# Nanobody variants against ribosomal protein uL23

The target is the bacterial large ribosomal subunit protein uL23.

Target sequence: MKKTVFEIIRRPIVTEKSNYLSSYHNQYVFEVDKRATKTAIREAIETIFDVKVDRVNTMLVPAKQSRNLRNRQMRTRSSAYKKAIVTLAEGERIPIFEGVE

Starting nanobody, numbered sequentially rather than by an antibody scheme: EVQLVESGGGLVQPGGSLTLSCAASGSVSSIKDMAWYRQAPGKKRELVAGIFRKNFPLYADSVKGRFTISRDNAKNSVYLQMNSLRAEDTAVYYCAVRLRSDPSQIHWGQGTLVTVSS

Modelled complex:
């Protein structure tokens, strides 16, 4: 099995910030495979959603840990992950991930 | 032209399960993606889960691990298995599709009410 678009895009990130990005900047945010390159992410988005991508920016979001030190319950609240901010070409939209009023 | 009919909503206790169904009819060969949204009173409609292309599911963070979306291509139907239901899952759930012929538009069903209450 080759590495495919299905192995790269993990989930959409839908927050107040991401709704702002899609509404005003034509940008959509996804959690992606940590090893994914910008090129692989662009290809995955274009293939899955049939859109043209203008730009991809990525960042690693560090793991968060619980700060409860009393019982040695030092649990990671969330694993570190890679976030991608995908800017679509003018006129392109992914309506499913836009904020719906 | 596509028609969407949702079913499976109802009243359920916290921790319970429901299965929502949505059957598509009409010009079903043009369906590209299918999804479930929900809208609680006083809130905006939000994506719950989508299934893209043939079988690629994506989930909202709030339901991941509890809900499962699936699609029966032979019946042109999409399902949402909802487990470990909580009061905050109370909402009208909408089936939605994106068509190849107009990929910038979403076509909505009428909605089915899910109430999670003890």
């Amino acid at each position: 099995m080759k590495k495919t678009v299905f192995e790269i895009i993990r989930r959409p990130i839908v927050t107040e910030k991401s709704n702002y990005l899609s509404s005003y900047h034509n940008q959509y945010v996804f959690e992606v495979d940590k090893r994914a390159t910008k090129t692989a992410i662009r290809e995955a988005i274009e293939t899955i959603f049939d859109v043209k991508v203008d730009r991809v920016n990525t960042m690693l979001v560090p793991a968060k840990q619980s700060r409860n030190l009393r019982n040695r319950q030092m649990r990671t609240r969330s694993s570190a992950y890679k976030k991608a901010i995908v800017t679509l070409a003018e006129g392109e939209r992914i309506p499913i991930f836009e904020g719906v009023e | 032209e596509v028609q969407l009919v949702e079913s499976g909503g109802g009243l359920v206790q916290p921790g319970g399960s429901l299965t929502l169904s949505c059957a598509a009819s009409g010009s079903v060969s043009s369906i590209k993606d299918m999804a479930w949204y929900r809208q609680a009173p006083g809130k905006k409609r939000e994506l719950v889960a989508g299934i893209f292309r043939k079988n690629f599911p994506l989930y909202a963070d709030s339901v991941k691990g509890r809900f499962t979306i699936s699609r029966d291509n032979a019946k042109n139907s999409v399902y949402l298995q909802m487990n470990s239901l909580r009061a905050e899952d109370t909402a009208v759930y909408y089936c939605a599709v994106r068509l190849r012929s107009d990929p910038s538009q979403i076509h909505w069903g009428q909605g089915t009410l899910v109430t999670v209450s003890s």

Every structure and binding effect described here is computed, not measured.

## Tyr59Leu

Tyr59Leu, in CDR2, ranks about level with the starting design, which remains the current lead. Either side chain only grazes target Arg11 and Pro12, so the ring probably contributes little.

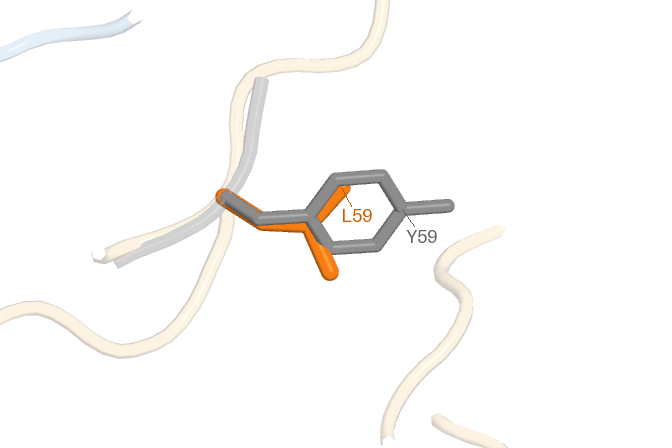
Tyr59Leu, with the old side chain gray and the new one orange; target residues, blue in other close-ups, are too distant to be drawn. Only one of the repeated predictions is pictured each time, with dashes for its possible hydrogen bonds; some don't hold up in repeat predictions, and the text doesn't count them.

## Phe56Met

Phe56Met is predicted to be harmless, but is not kept. Methionine lies against target Phe6, Ile9 and Ile48 as the ring does, and binder Lys54 picks up contacts with target Phe6 and Thr47. A flexible hydrophobic chain seems an adequate substitute at this CDR2 position.

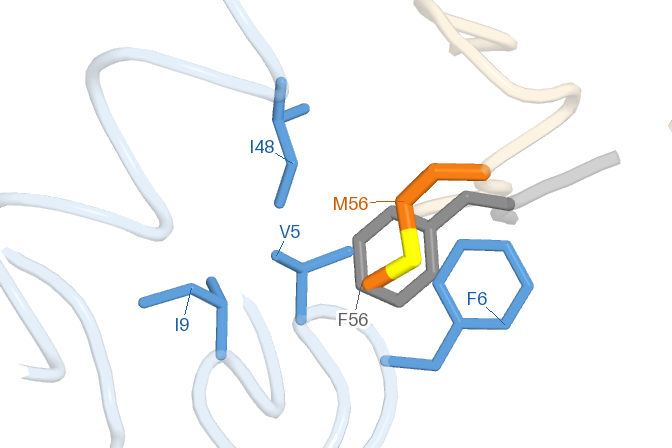
Phe56Met with target Val5, Phe6, Ile9 and Ile48.

## Pro103Trp

The Pro103Trp mutant ranks lower and is dropped. The CDR3 proline only brushes target Pro95. With tryptophan the complex cannot be modelled reliably, so the contacts offer no explanation.

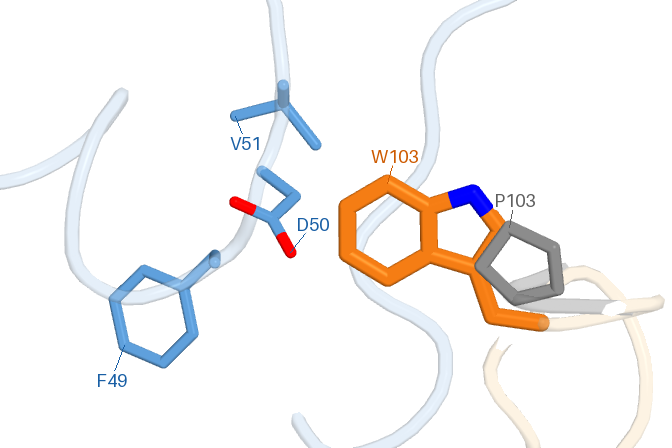
Pro103Trp laid onto the earlier design's pose, with target Phe49, Asp50 and Val51.

## Pro103His

Pro103His leaves predicted affinity essentially unchanged, and proline stays. Histidine keeps the marginal contact with target Pro95 and just reaches Glu92. Proline itself therefore seems dispensable, and the trouble with tryptophan may be its bulk.

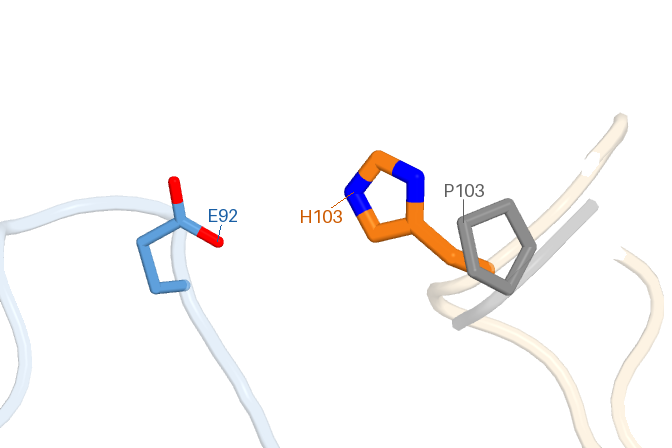
Pro103His with target Glu92.

## Ser104Asn

Ser104Asn is predicted to improve binding, and this mutant becomes the current lead. The CDR3 serine hardly meets target Pro95. Asparagine hydrogen-bonds to the backbone of target Gly91 and Arg93 and rests against Arg93, to which its own backbone also bonds. Binder Arg98 gains a bond to the Arg93 backbone too. The longer amide plausibly reaches polar groups in this target loop that serine cannot.

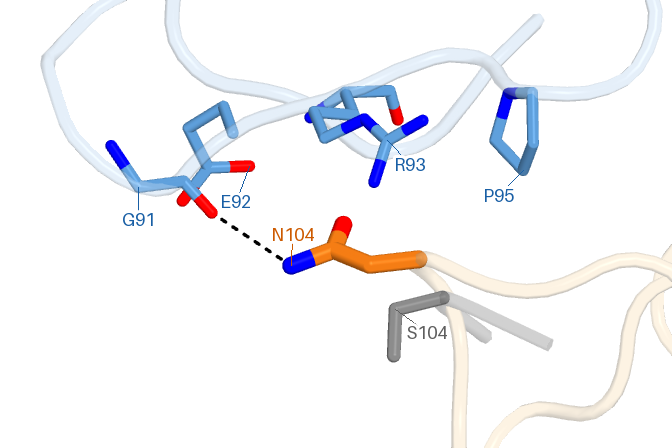
Ser104Asn with target Gly91, Glu92, Arg93 and Pro95.

## Lys54Tyr

Predicted affinity increases with Lys54Tyr, which is carried forward. The CDR2 lysine has no stable partner, whereas tyrosine settles against target Phe6 and Thr47, both in helices. The surface covered by the ring apparently outweighs the losses: binder Arg53 stops packing against Thr47, and target Arg93 loses its hydrogen bonds with binder Arg98 and the Asn104 backbone.

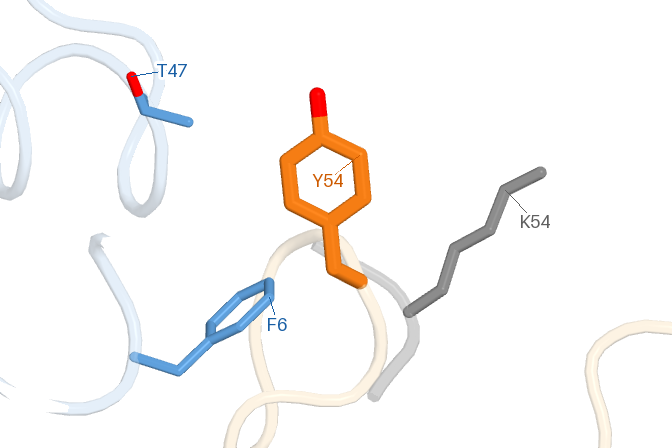
Lys54Tyr, with the old binder laid onto the new pose, beside target Phe6 and Thr47.

## Phe52Leu

Phe52Leu ranks far below the current lead and is discarded. This CDR2 phenylalanine sits among target Ile48, Phe49, Ile96 and Phe97, a hydrophobic patch spanning a helix and a loop. The mutant yields no trustworthy pose, so it is only an inference that leucine is too small to bridge them.

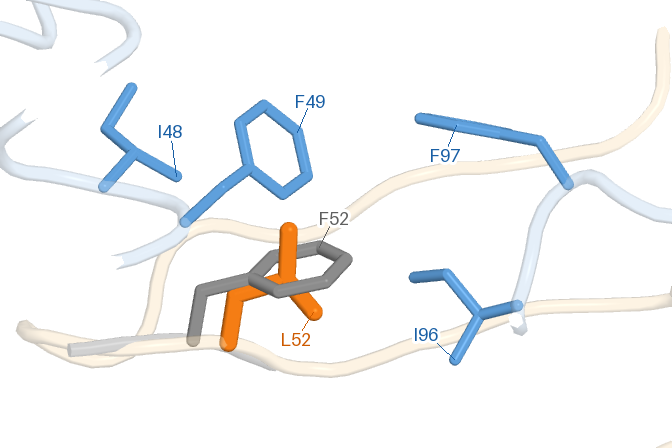
Phe52Leu with target Ile48, Phe49, Ile96 and Phe97.

## Phe52Trp

Phe52Trp is computed to be strongly unfavorable, so phenylalanine stays. Again the binder cannot be placed with confidence. Aromatic character alone seems insufficient, and the larger indole may not fit the patch.

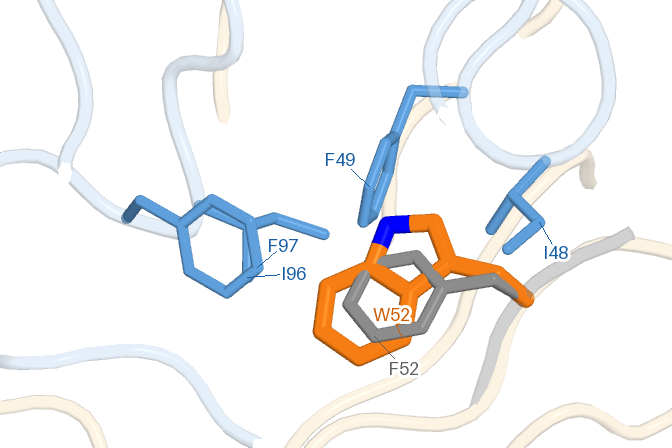
Phe52Trp with target Ile48, Phe49, Ile96 and Phe97.

## Ile106Glu

Ile106Glu, in CDR3, is predicted to impair binding and is set aside. Glutamate still lies against target Pro95 and Ile96, while binder Trp108 loses contact with target Val100. The likely cost is taking a carboxylate out of water and placing it on a nonpolar surface.

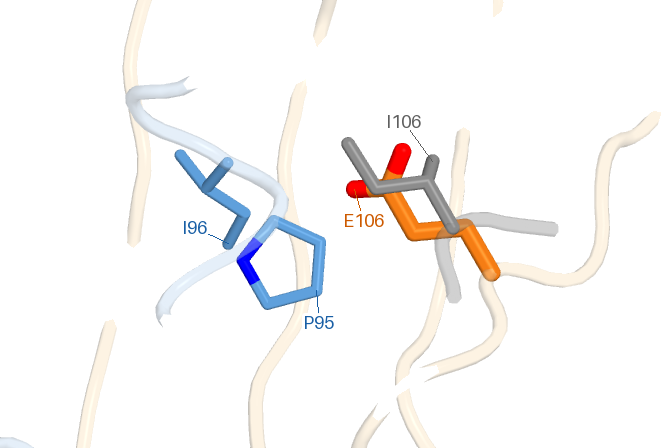
Ile106Glu with target Pro95 and Ile96.

## Arg98Lys

Arg98Lys makes little difference to the ranking, and the current lead stands. Lysine preserves this CDR3 position's packing against target Pro95 but not its hydrogen bond to the Phe49 backbone. Binder Lys32 takes over that bond and gives up a salt bridge with target Asp50. The arginine's head group looks replaceable.

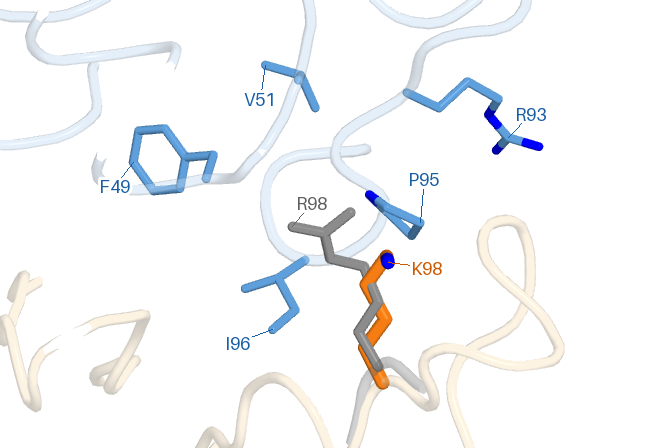
Arg98Lys with target Phe49, Val51, Arg93, Pro95 and Ile96.

## Phe56Ile

With Phe56Ile, predicted affinity decreases, and the edit is not kept. Isoleucine retains target Ile48 and meets Val5, but lets go of Phe6 and Ile9. Since methionine is tolerated here, the problem is probably the shorter, beta-branched shape rather than the missing ring.

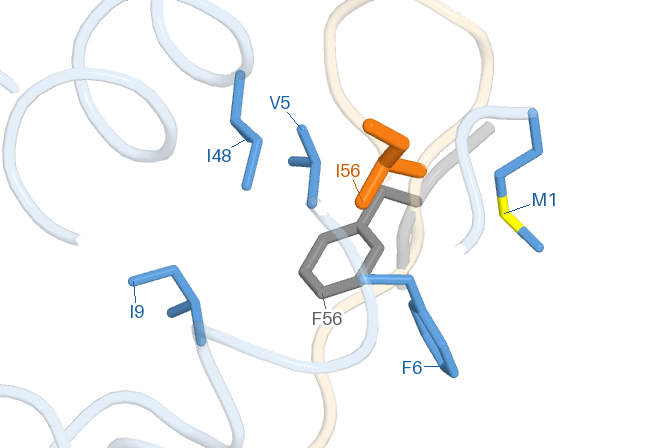
Phe56Ile with target Met1, Val5, Phe6, Ile9 and Ile48.

## Phe52Met

Phe52Met is predicted to be very harmful and is dropped. Methionine reaches target Ile48, Phe49 and Ile96 but misses Phe97, and binder Leu47 and Ile106 both come away from Ile96. Together with leucine and tryptophan, this suggests a site closely matched to the size and flat face of a phenyl ring.

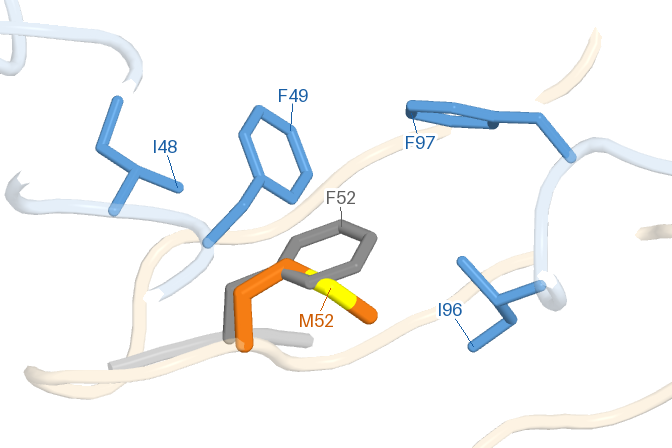
Phe52Met with target Ile48, Phe49, Ile96 and Phe97.

## Ile106Leu

The Ile106Leu mutant ranks higher and takes over as the current lead. Both isomers cover target Pro95 and Ile96, while binder Arg98 regains its hydrogen bond to the target Arg93 backbone. The unchanged partners do not explain the gain, though leucine's branching may sit more comfortably on this loop.

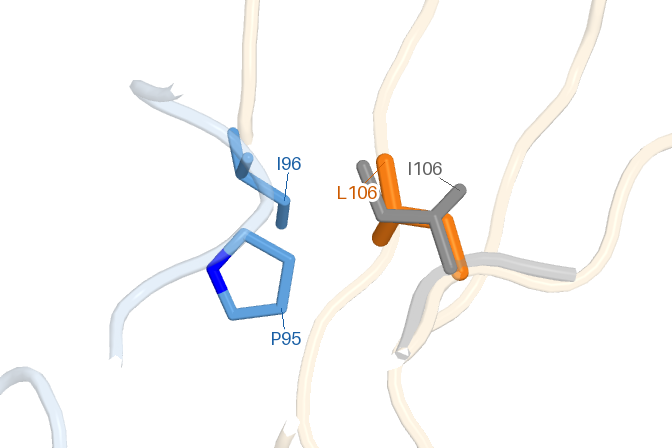
Ile106Leu with target Pro95 and Ile96.

## Arg98Val

Arg98Val is computed to be favorable and joins the current lead. Valine gives up hydrogen bonds to the backbone of target Phe49 and Arg93, but keeps Pro95 and adds packing against Ile96. Binder Lys32 leaves target Asp50 to bond with the Phe49 backbone, and binder Leu58 loses target Pro12. Lys32 makes a similar switch in the neutral lysine mutant, so the benefit more likely comes from valine's compact hydrophobic contact.

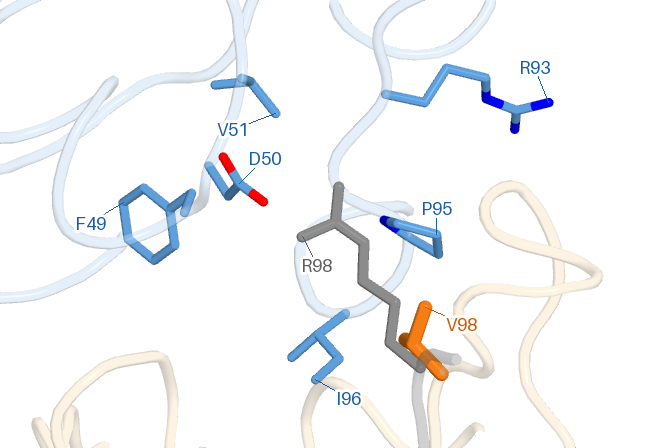
Arg98Val with target Phe49, Asp50, Val51, Arg93, Pro95 and Ile96.

## Tyr54Val

Predicted affinity decreases sharply with Tyr54Val, so tyrosine stays. Where the ring covers target Phe6 and Thr47, valine merely skims Val5 and Phe6. Other contacts shuffle: binder Phe56 gains target Val5 and Ile9, for example, while binder Leu58 loses Ile9. Valine is hydrophobic but presumably lacks the reach this position needs.

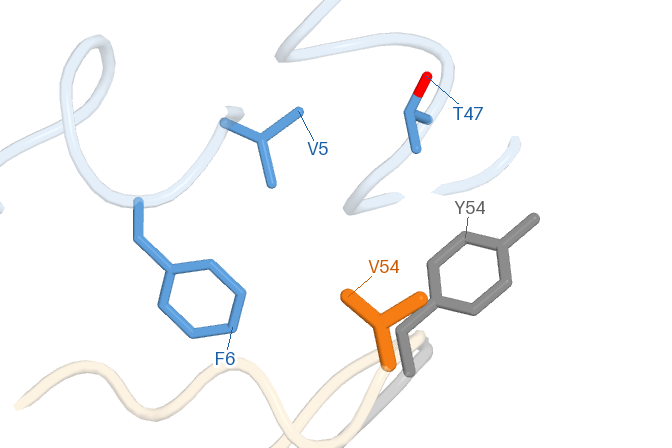
Tyr54Val with target Val5, Phe6 and Thr47.

## Met34Tyr

Met34Tyr, in CDR1, is computed to be neutral and is not carried forward. Both residues make only glancing contact with target Ile96. Binder Leu58 recovers target Pro12 while binder Leu106 loses Ile96, changes that may cancel.

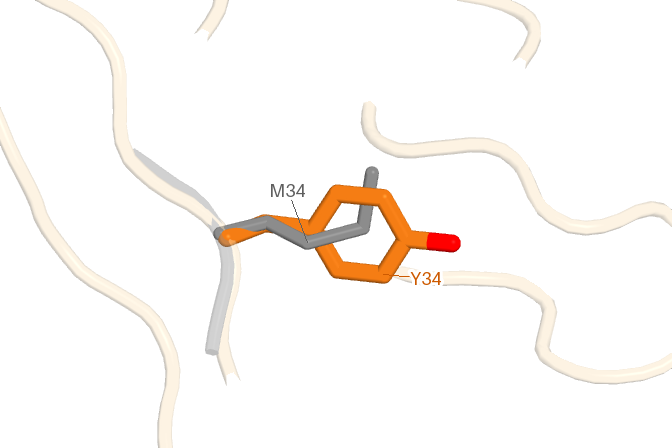
Met34Tyr, with no target residue near enough to be drawn.

## Asp33Leu

Asp33Leu ranks much lower, leaving the current lead in place. Leucine packs against target Ile96, which the CDR1 aspartate scarcely reaches. However, binder Lys32 loses its bond to the target Phe49 backbone, and binder Tyr37 and Leu58 change packing partners. These mixed changes do not account for so large a drop; aspartate may help hold the binder's loop in shape.

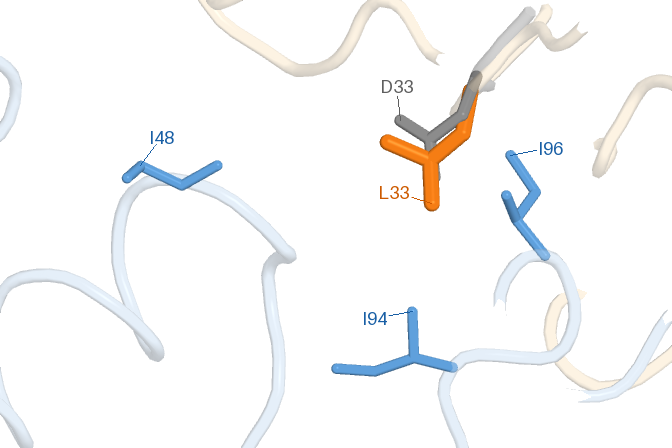
Asp33Leu with target Ile48, Ile94 and Ile96.

## Lys54Tyr + Arg98Val + Ser104Asn + Ile106Leu

The best design of the series combines these four edits. It ranks far above the start, and its interface is predicted with confidence.

Final sequence: EVQLVESGGGLVQPGGSLTLSCAASGSVSSIKDMAWYRQAPGKKRELVAGIFRYNFPLYADSVKGRFTISRDNAKNSVYLQMNSLRAEDTAVYYCAVVLRSDPNQLHWGQGTLVTVSS

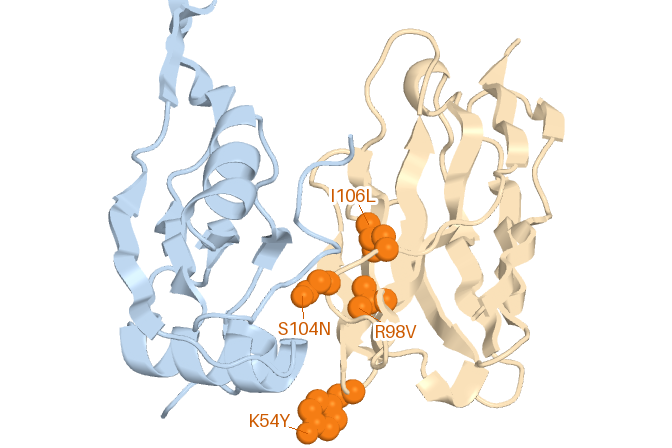
The whole final complex, with the target pale blue, the binder pale orange and the side chains that differ from the start as orange spheres.

The predictions favor a binder that covers the hydrophobic surface of target Ile48, Phe49, Ile96 and Phe97, with phenylalanine at binder position 52. Binder Leu47 and Leu58 add to this packing, and Tyr37 bonds to the Ile96 backbone, although none of these three is varied here. Beside target Phe6, the preference is for tyrosine at binder position 54 and phenylalanine or methionine at 56.

In CDR3, the predictions favor aliphatic side chains over target Pro95 and Ile96: valine at 98 and leucine at 106. Asparagine is preferred at 104, next to target Arg93, though the final model retains its packing and not its hydrogen bonds.

The edits to avoid most are leucine, methionine or tryptophan at 52, valine at 54 and leucine in place of Asp33. Isoleucine at 56, tryptophan at 103 and glutamate at 106 are also predicted to impair binding.